User: What surface does this minibinder cover on its target, a redoxin domain-containing protein from Pseudomonadota?

Target: PQPSSAMPSLVGGSAWLNSQALTPERLKGKVVLVDFWTRECINCQHTLPYVRDWANKYRAAGLVVIGVHTPEYPWERSLPLLRQAVKEWRITYPVVADNEYSIWNAFGNQYWPAHYIFDARGQLRYTAFGEGDYARQEQVIQQLLQESKA

Starting binder: EHYRSIRMFTIEEVKEFVEEFEKENGIPDVSEDFSDEDWRFLAAVVLYLQRFAKRHPGKPKELKKAKKKVIRAIRNKDLKELYKIVYNFVFKYR

Folding the sequences together gives this model.
Amino acid sequence: PQPSSAMPSLVGGSAWLNSQALTPERLKGKVVLVDFWTRECINCQHTLPYVRDWANKYRAAGLVVIGVHTPEYPWERSLPLLRQAVKEWRITYPVVADNEYSIWNAFGNQYWPAHYIFDARGQLRYTAFGEGDYARQEQVIQQLLQESKA
Amino acid sequence: EHYRSIRMFTIEEVKEFVEEFEKENGIPDVSEDFSDEDWRFLAAVVLYLQRFAKRHPGKPKELKKAKKKVIRAIRNKDLKELYKIVYNFVFKYR
């Protein structure tokens, strides 16, 4: 049993883009990929095309992608800079600004990029740190979406 | 393929990192009045500039100009001007 594997709350974030704040109730029954990123992160930028593709490809099947922007540099706390990046990178899935590290600390996260994949019952099923490992992550997403239909 | 965050450095590591930059660029140690937060801001600026060279290898003139402004701001202990320089540079060169 892994009681600590439940998804931490995302409501400690500073601001939401592309969505209203996502509560556990709104995420019930959804497979959730939480993507920790920051504007200046090169490895995050390399990962982004895959995350965007999954967000679009699996949305109707029940995948929700949530970008958690946790700043590395002090200027990355700027909402105008974040909005610029979200627009330029064509991110249409929900993004929450985590300027106070509330979400980062709740996840115990230590890396950019970092992916945390939760099943439809909110249980953590996979983590990926750094760029790469895309085929396996997509396989996990597919498996969890299939499980959610059972 | 991930990088250790500078926020995970001890303050001692942060100071060493900044002091090496100062030594390499002929900046006298004028920073002894800085808070831990100021030191961490300085380290973030230095790291950003180092990573900019890798991210934008075709923009050496822009980097050189920004670096000159950064060095001058550090010598003057003008951290507000330093932030302005970096913010404008970051906004322009994503």
């Amino acid at each position: 049993p892994q009681p600590s594997s439940a998804m931490p709350s995302l409501v400690g974030g500073s601001a939401w883009l592309n969505s209203q704040a996502l509560t556990p109730e709104r995420l019930k029954g959804k497979v959730v990929l939480v993507d920790f990123w920051t504007r200046e992160c090169i490895n995050c930028q390399h990962t982004l095309p895959y995350v965007r593709d999954w967000a679009n490809k699996y949305r109707a099947a029940g995948l929700v992608v949530i970008g958690v922007h946790t700043p590395e540099y002090p200027w990355e706390r700027s909402l105008p800079l974040l909005r610029q990046a979200v627009k330029e990178w064509r991110i249409t899935y929900p993004v929450v600004a985590d300027n106070e590290y509330s979400i980062w600390n709740a996840f115990g996260n230590q890396y950019w990029p970092a992916h945390y994949i939760f099943d439809a019952r909110g249980q953590l099923r996979y983590t990926a740190f750094g760029e790469g490992d895309y085929a396996r992550q997509e396989q996990v997403i597919q498996q969890l979406l299939q499980e959610s239909k059972a | 393929e991930h990088y250790r965050s500078i926020r995970m450095f001890t303050i001692e590591e942060v100071k060493e990192f900044v002091e090496e930059f100062e030594k390499e660029n002929g900046i006298p140690d004028v920073s002894e009045d800085f808070s831990d937060e100021d030191w961490r801001f300085l380290a973030a600026v230095v790291l950003y500039l180092q990573r900019f060279a890798k991210r934008h290898p075709g923009k050496p003139k822009e980097l050189k100009k920004a670096k000159k402004k950064v060095i001058r701001a550090i010598r003057n202990k003008d951290l507000k001007e330093l932030y302005k320089i970096v913010y404008n540079f970051v906004f322009k060169y994503r």

Advisor: It covers an aromatic patch around target Y73, P74 and W75, bordered by charged loops. Binder F41, A44, V45 and Y48 in helix 2 surround W75, together with Y83, V86 and V90 in helix 4. The binder's N-terminal loop reaches target Y111 and W112. All structures and outcomes here come from computation, not experiment.

User: What does A44I/V45T do to the binder?

Advisor: The predicted effect is strongly negative. Originally A44 sits against target Y73 and W75, with V45 also touching W75, but the mutant has no reliable placement. Isoleucine may crowd the rings, while threonine brings a hydroxyl into a nonpolar contact.

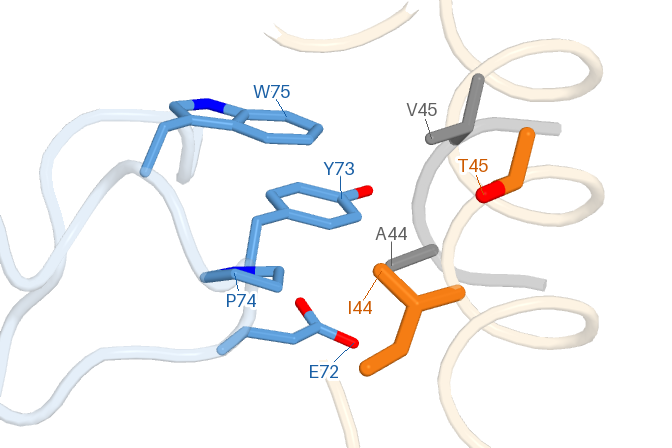
A44I/V45T near target Y73 and W75, with old side chains gray, new ones orange and target residues blue. The close-ups each come from a single predicted structure, whose polar contacts are dashed; some don't hold up in repeat predictions, and the text doesn't count them.

User: And R7F/Y87W?

Advisor: The modelled interaction gets much weaker. In the binder's loop, F7 touches target P74 and Y101 but lacks arginine's hydrogen bond to Y101. In helix 4, Y87 hydrogen-bonds to target S78 and rests on L81, whereas W87 turns to W75. Binder V45 and Y83 lose W75, perhaps displaced by the larger ring.

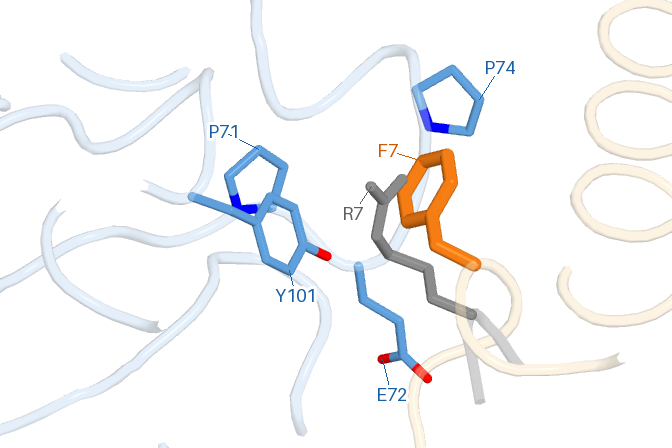
R7F beside target P74 and Y101.

User: What about I6S/Y87W?

Advisor: The calculation strongly disfavors it, and no dependable complex emerges. Binder I6 only grazes target E72, so the repeated Y87W is the likelier cause.

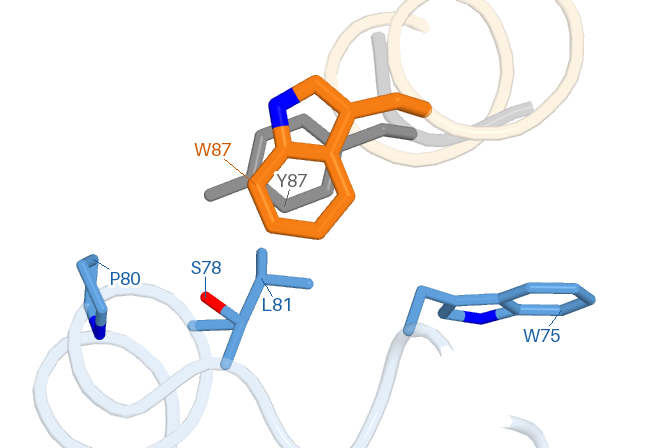
Y87W beside target W75, S78 and L81.

User: How does Y87W/V90E fare?

Advisor: It is predicted to weaken binding greatly, leaving the binder's position uncertain. Besides replacing Y87, it puts a charge where V90 meets target W75 and L81, plausibly too near the acidic E40.

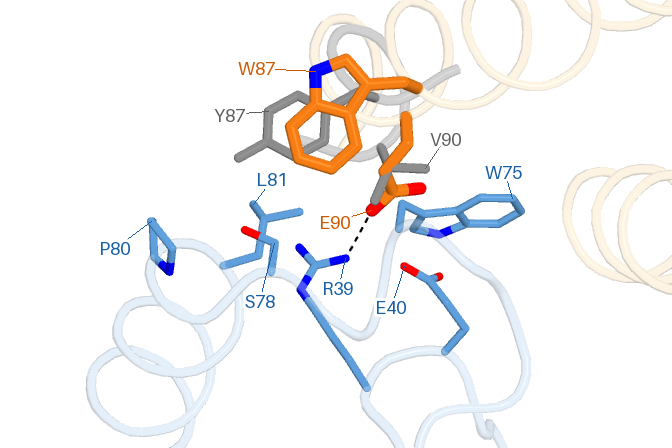
Y87W/V90E among target E40, W75, S78 and L81.

User: What happens with A44I/F91L?

Advisor: Predicted binding is far weaker, with no settled pose. Binder F91 in helix 4 originally lies against target L81 and Q84. Either mutation could be responsible, though another loss with A44I suggests little room beside the target's rings.

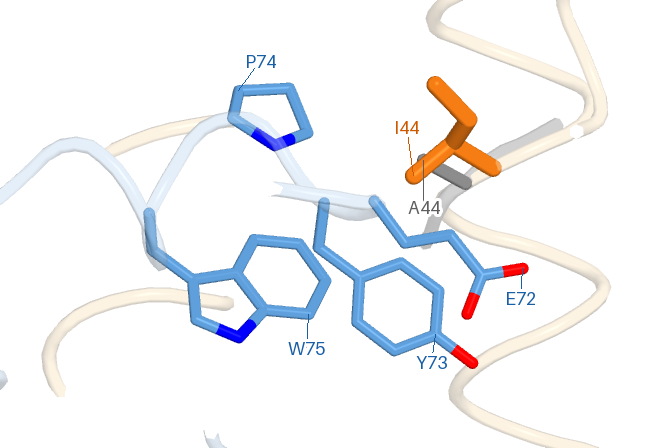
A44I facing target Y73 and W75.

User: And Y48A/F91M?

Advisor: This mutant is heavily disfavored by the calculation and cannot be placed reliably. Binder Y48 spans target E40, Y73 and W75, so alanine probably leaves a hollow, although F91M may contribute.

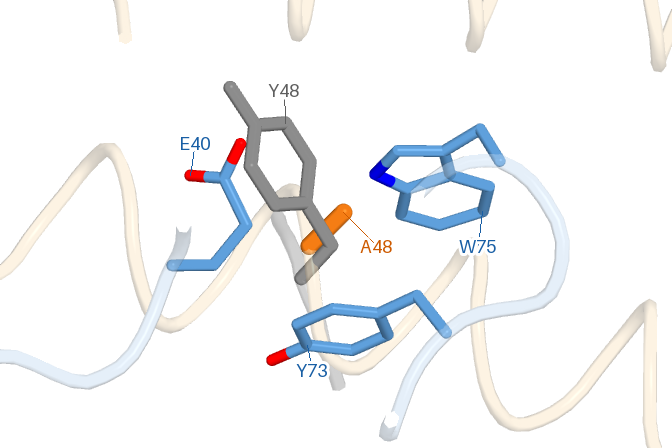
Y48A laid onto the earlier pose, near target E40, Y73 and W75.

User: What does Y48H/R94L give?

Advisor: A large negative predicted effect, without a trustworthy pose. Histidine offers a smaller, more polar ring. At the binder's C-terminus, leucine removes a like-charge encounter with target R39, but also the salt bridge to E88.

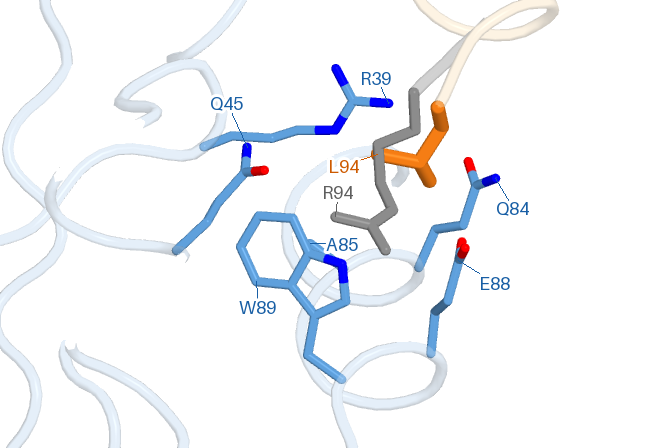
R94L near target R39, Q84 and E88.

User: How about V90S/F91A?

Advisor: The modelled interaction gets stronger, making this the current lead. Binder position 90 trades nonpolar contact with target W75 and L81 for hydrogen bonds to R39 and E40, while A91 only brushes the surface that F91 covered. A small hydroxyl seems to suit this charged rim, though neither mutation is tested alone.

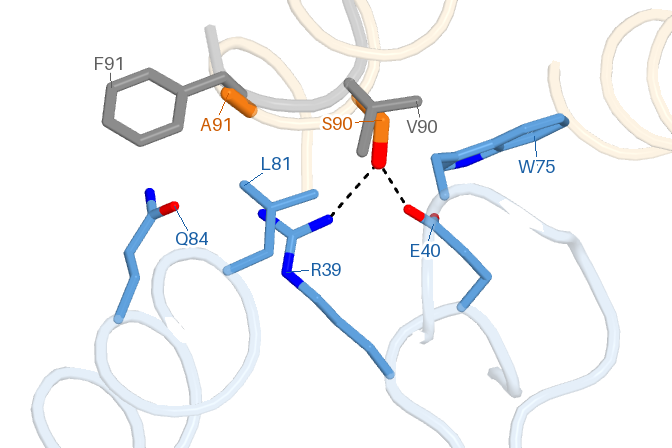
V90S/F91A among target R39, E40, L81 and Q84.

User: What does R55E/R94Q do on that background?

Advisor: It is predicted to strengthen binding, and both mutations join the current lead. In helix 2, position 55 gives up its salt bridge to target E40 but still touches I42. Binder Q94 replaces the E88 salt bridge with hydrogen bonds to target R39, Q84 and E88, and lies against R39 and W89. A neutral amide may fit these mixed charges better. Binder Y3 also gains hydrogen bonds to the target backbone.

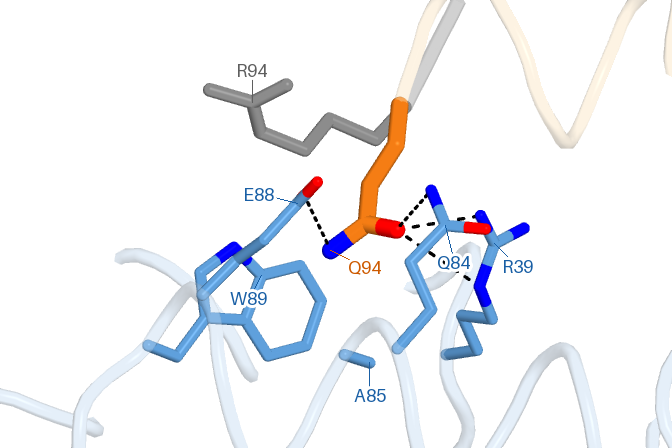
R94Q among target R39, Q84, E88 and W89.

User: And R4K/I6H?

Advisor: The calculation favors it, so it becomes the current lead. Both old loop residues only skim the target. Now the pose shifts, and the backbone of K4 bonds to target N43 and E131. H6 nestles among target C41, E72 and W112, hydrogen-bonding to E72 and the backbones of I42 and W112. Histidine can both pack and bond, which may help anchor the loop, but the credit belongs to the pair.

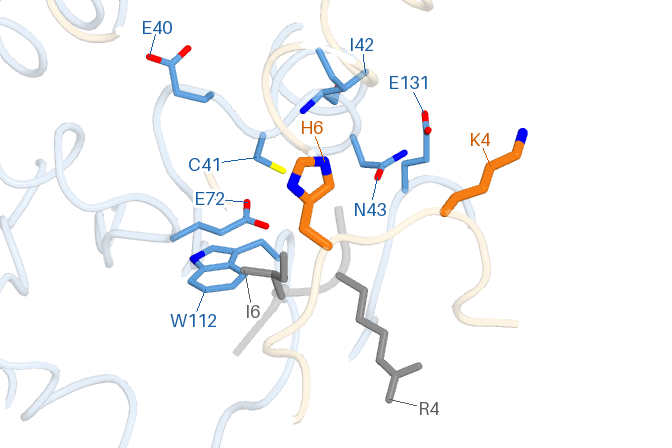
R4K/I6H near target N43, E72, W112 and E131, with the old binder laid onto the new pose.

User: What comes of K54E/V86M?

Advisor: The modelled interaction becomes much weaker than the current lead's. Binder position 54 has no lasting target contact either way, and M86 touches target W75 as valine does. However, binder A44 loses W75, and H6 and E55 lose hydrogen bonds to target I42 and H46. The longer methionine may disturb the fit.

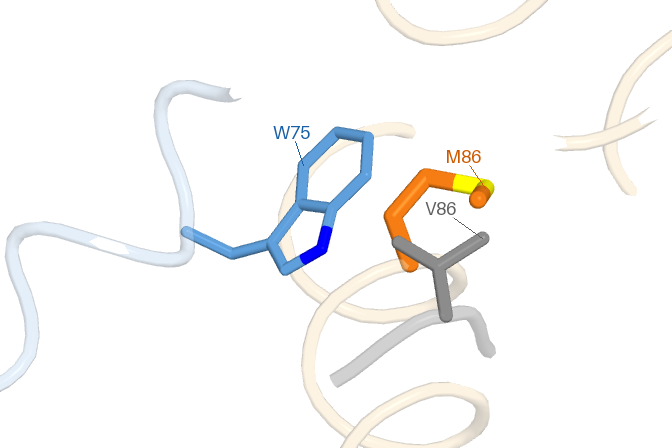
V86M against target W75.

User: What about S5Y/Y87E?

Advisor: The predicted effect is sharply negative. Y5 keeps serine's contacts with target N43 and Y111, but E87 lets go of target S78 and L81, and hydrogen bonds elsewhere disappear. Glutamate is probably a poor substitute for a ring lying on leucine.

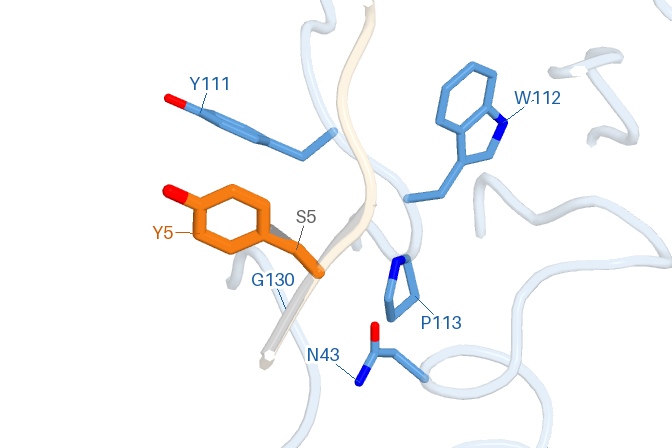
S5Y near target N43 and Y111.

User: And F41N/Y87S?

Advisor: It is strongly disfavored by the calculation, with no credible arrangement. Binder F41 covers target P74 and W75, and Y87 covers S78 and L81. Small polar replacements presumably strip packing from both helices.

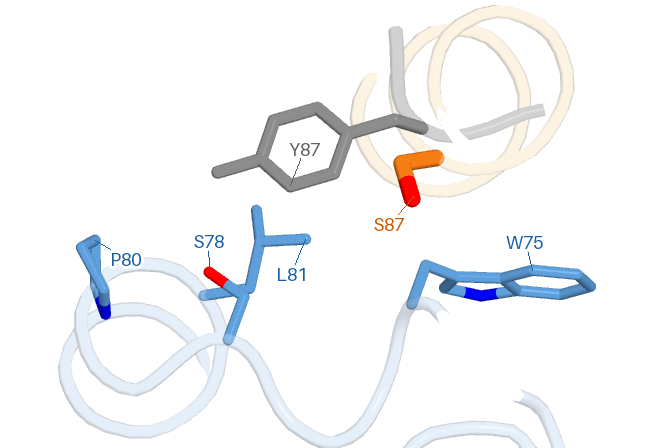
Y87S near target S78 and L81.

User: How does I11L/Y87E compare?

Advisor: Binding is predicted to weaken severely, and the pose is unresolved. Binder I11 in helix 1 makes no persistent target contact, so suspicion falls on losing Y87, though an effect on the binder's fold is possible.

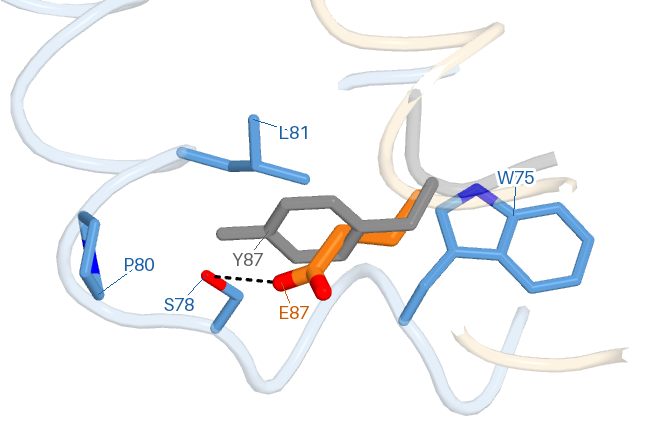
Y87E near target S78 and L81.

User: What does V14Y/V86M do?

Advisor: The modelled interaction gets far weaker. Position 14 in helix 1 stays off the interface, and M86 still meets target W75. Despite new packing by binder M8 and Y87, the same H6, A44 and E55 contacts vanish as with K54E/V86M, which points toward the shared methionine.

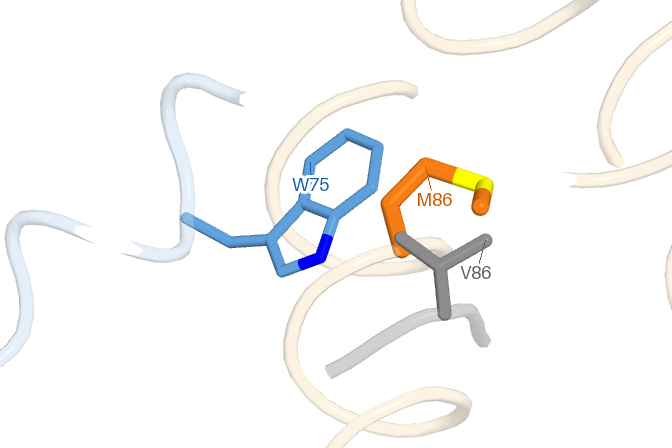
V86M beside target W75.

User: And S5Y/V86M?

Advisor: The predicted effect is negative, though less so than for the other V86M mutants. Y5 keeps its predecessor's contacts and adds target G130, while M86 retains W75. These contacts do not explain the decline.

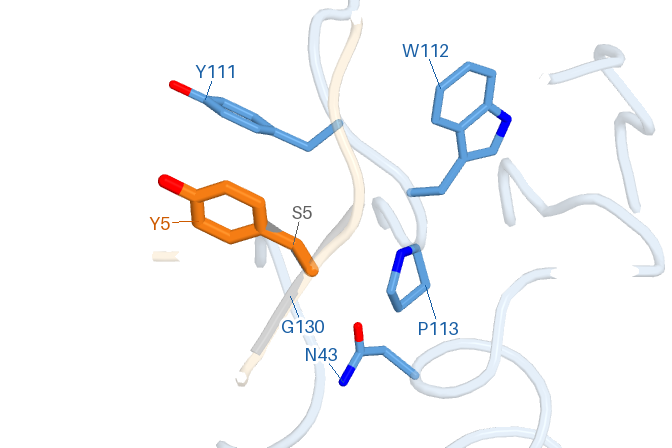
S5Y beside target N43, Y111 and G130.

User: What about Y3P/R72K?

Advisor: The calculation disfavors it. Neither original binder residue holds the target steadily; P3 just grazes target F129 through E131, and K72 in helix 3 stays clear. Binder S5 loses its bond to target N43, and H6 loses its I42 bond and E72 packing. Proline's rigid backbone may distort the loop.

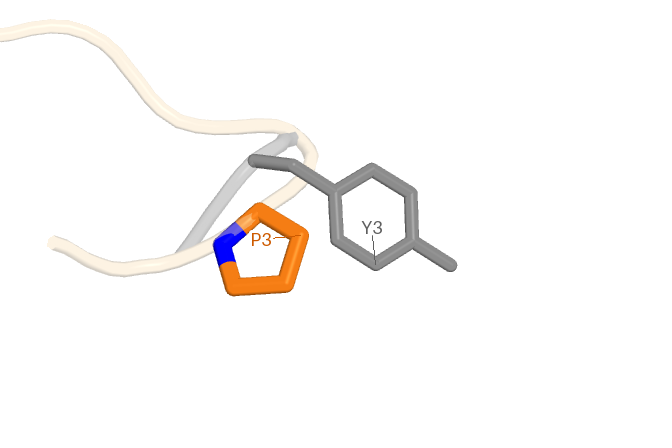
Y3P, with no target residue near enough to draw.

User: Which design is best overall?

Advisor: The one carrying R4K/I6H/R55E/V90S/F91A/R94Q. Its modelled interface is confident, and its predicted binding is much stronger than the starting binder's.

Sequence: EHYKSHRMFTIEEVKEFVEEFEKENGIPDVSEDFSDEDWRFLAAVVLYLQRFAKEHPGKPKELKKAKKKVIRAIRNKDLKELYKIVYNFSAKYQ

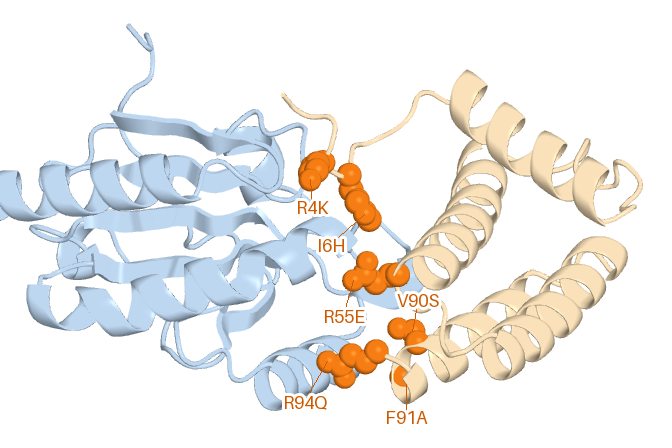
The final complex, with the target pale blue, the binder pale orange and mutated side chains as orange spheres.

User: So what does this target want from a binder?

Advisor: The predictions favor a snug nonpolar cradle for target W75: aromatic binder residues at 41, 48 and 83, compact ones at 44, 45 and 86, and tyrosine at 87 reaching on to target S78 and L81.

Around that core, they favor polar partners. Binder R51 pairs with target E72, S90 with R39 and E40, and E55 with H46, while a small A91 suffices beside Q84. Binder Q94 rests on target R39, though its earlier hydrogen bonds do not persist. In the binder's loop, H6 tucks against target E72 and W112, supported by backbone bonds from positions 4 and 5.

They disfavor extra bulk at binder 44 or 86, smaller polar or truncated residues at 41 or 48, tryptophan, glutamate or serine at 87, and proline at 3. Since the mutations all come in pairs, each single-position preference remains an inference.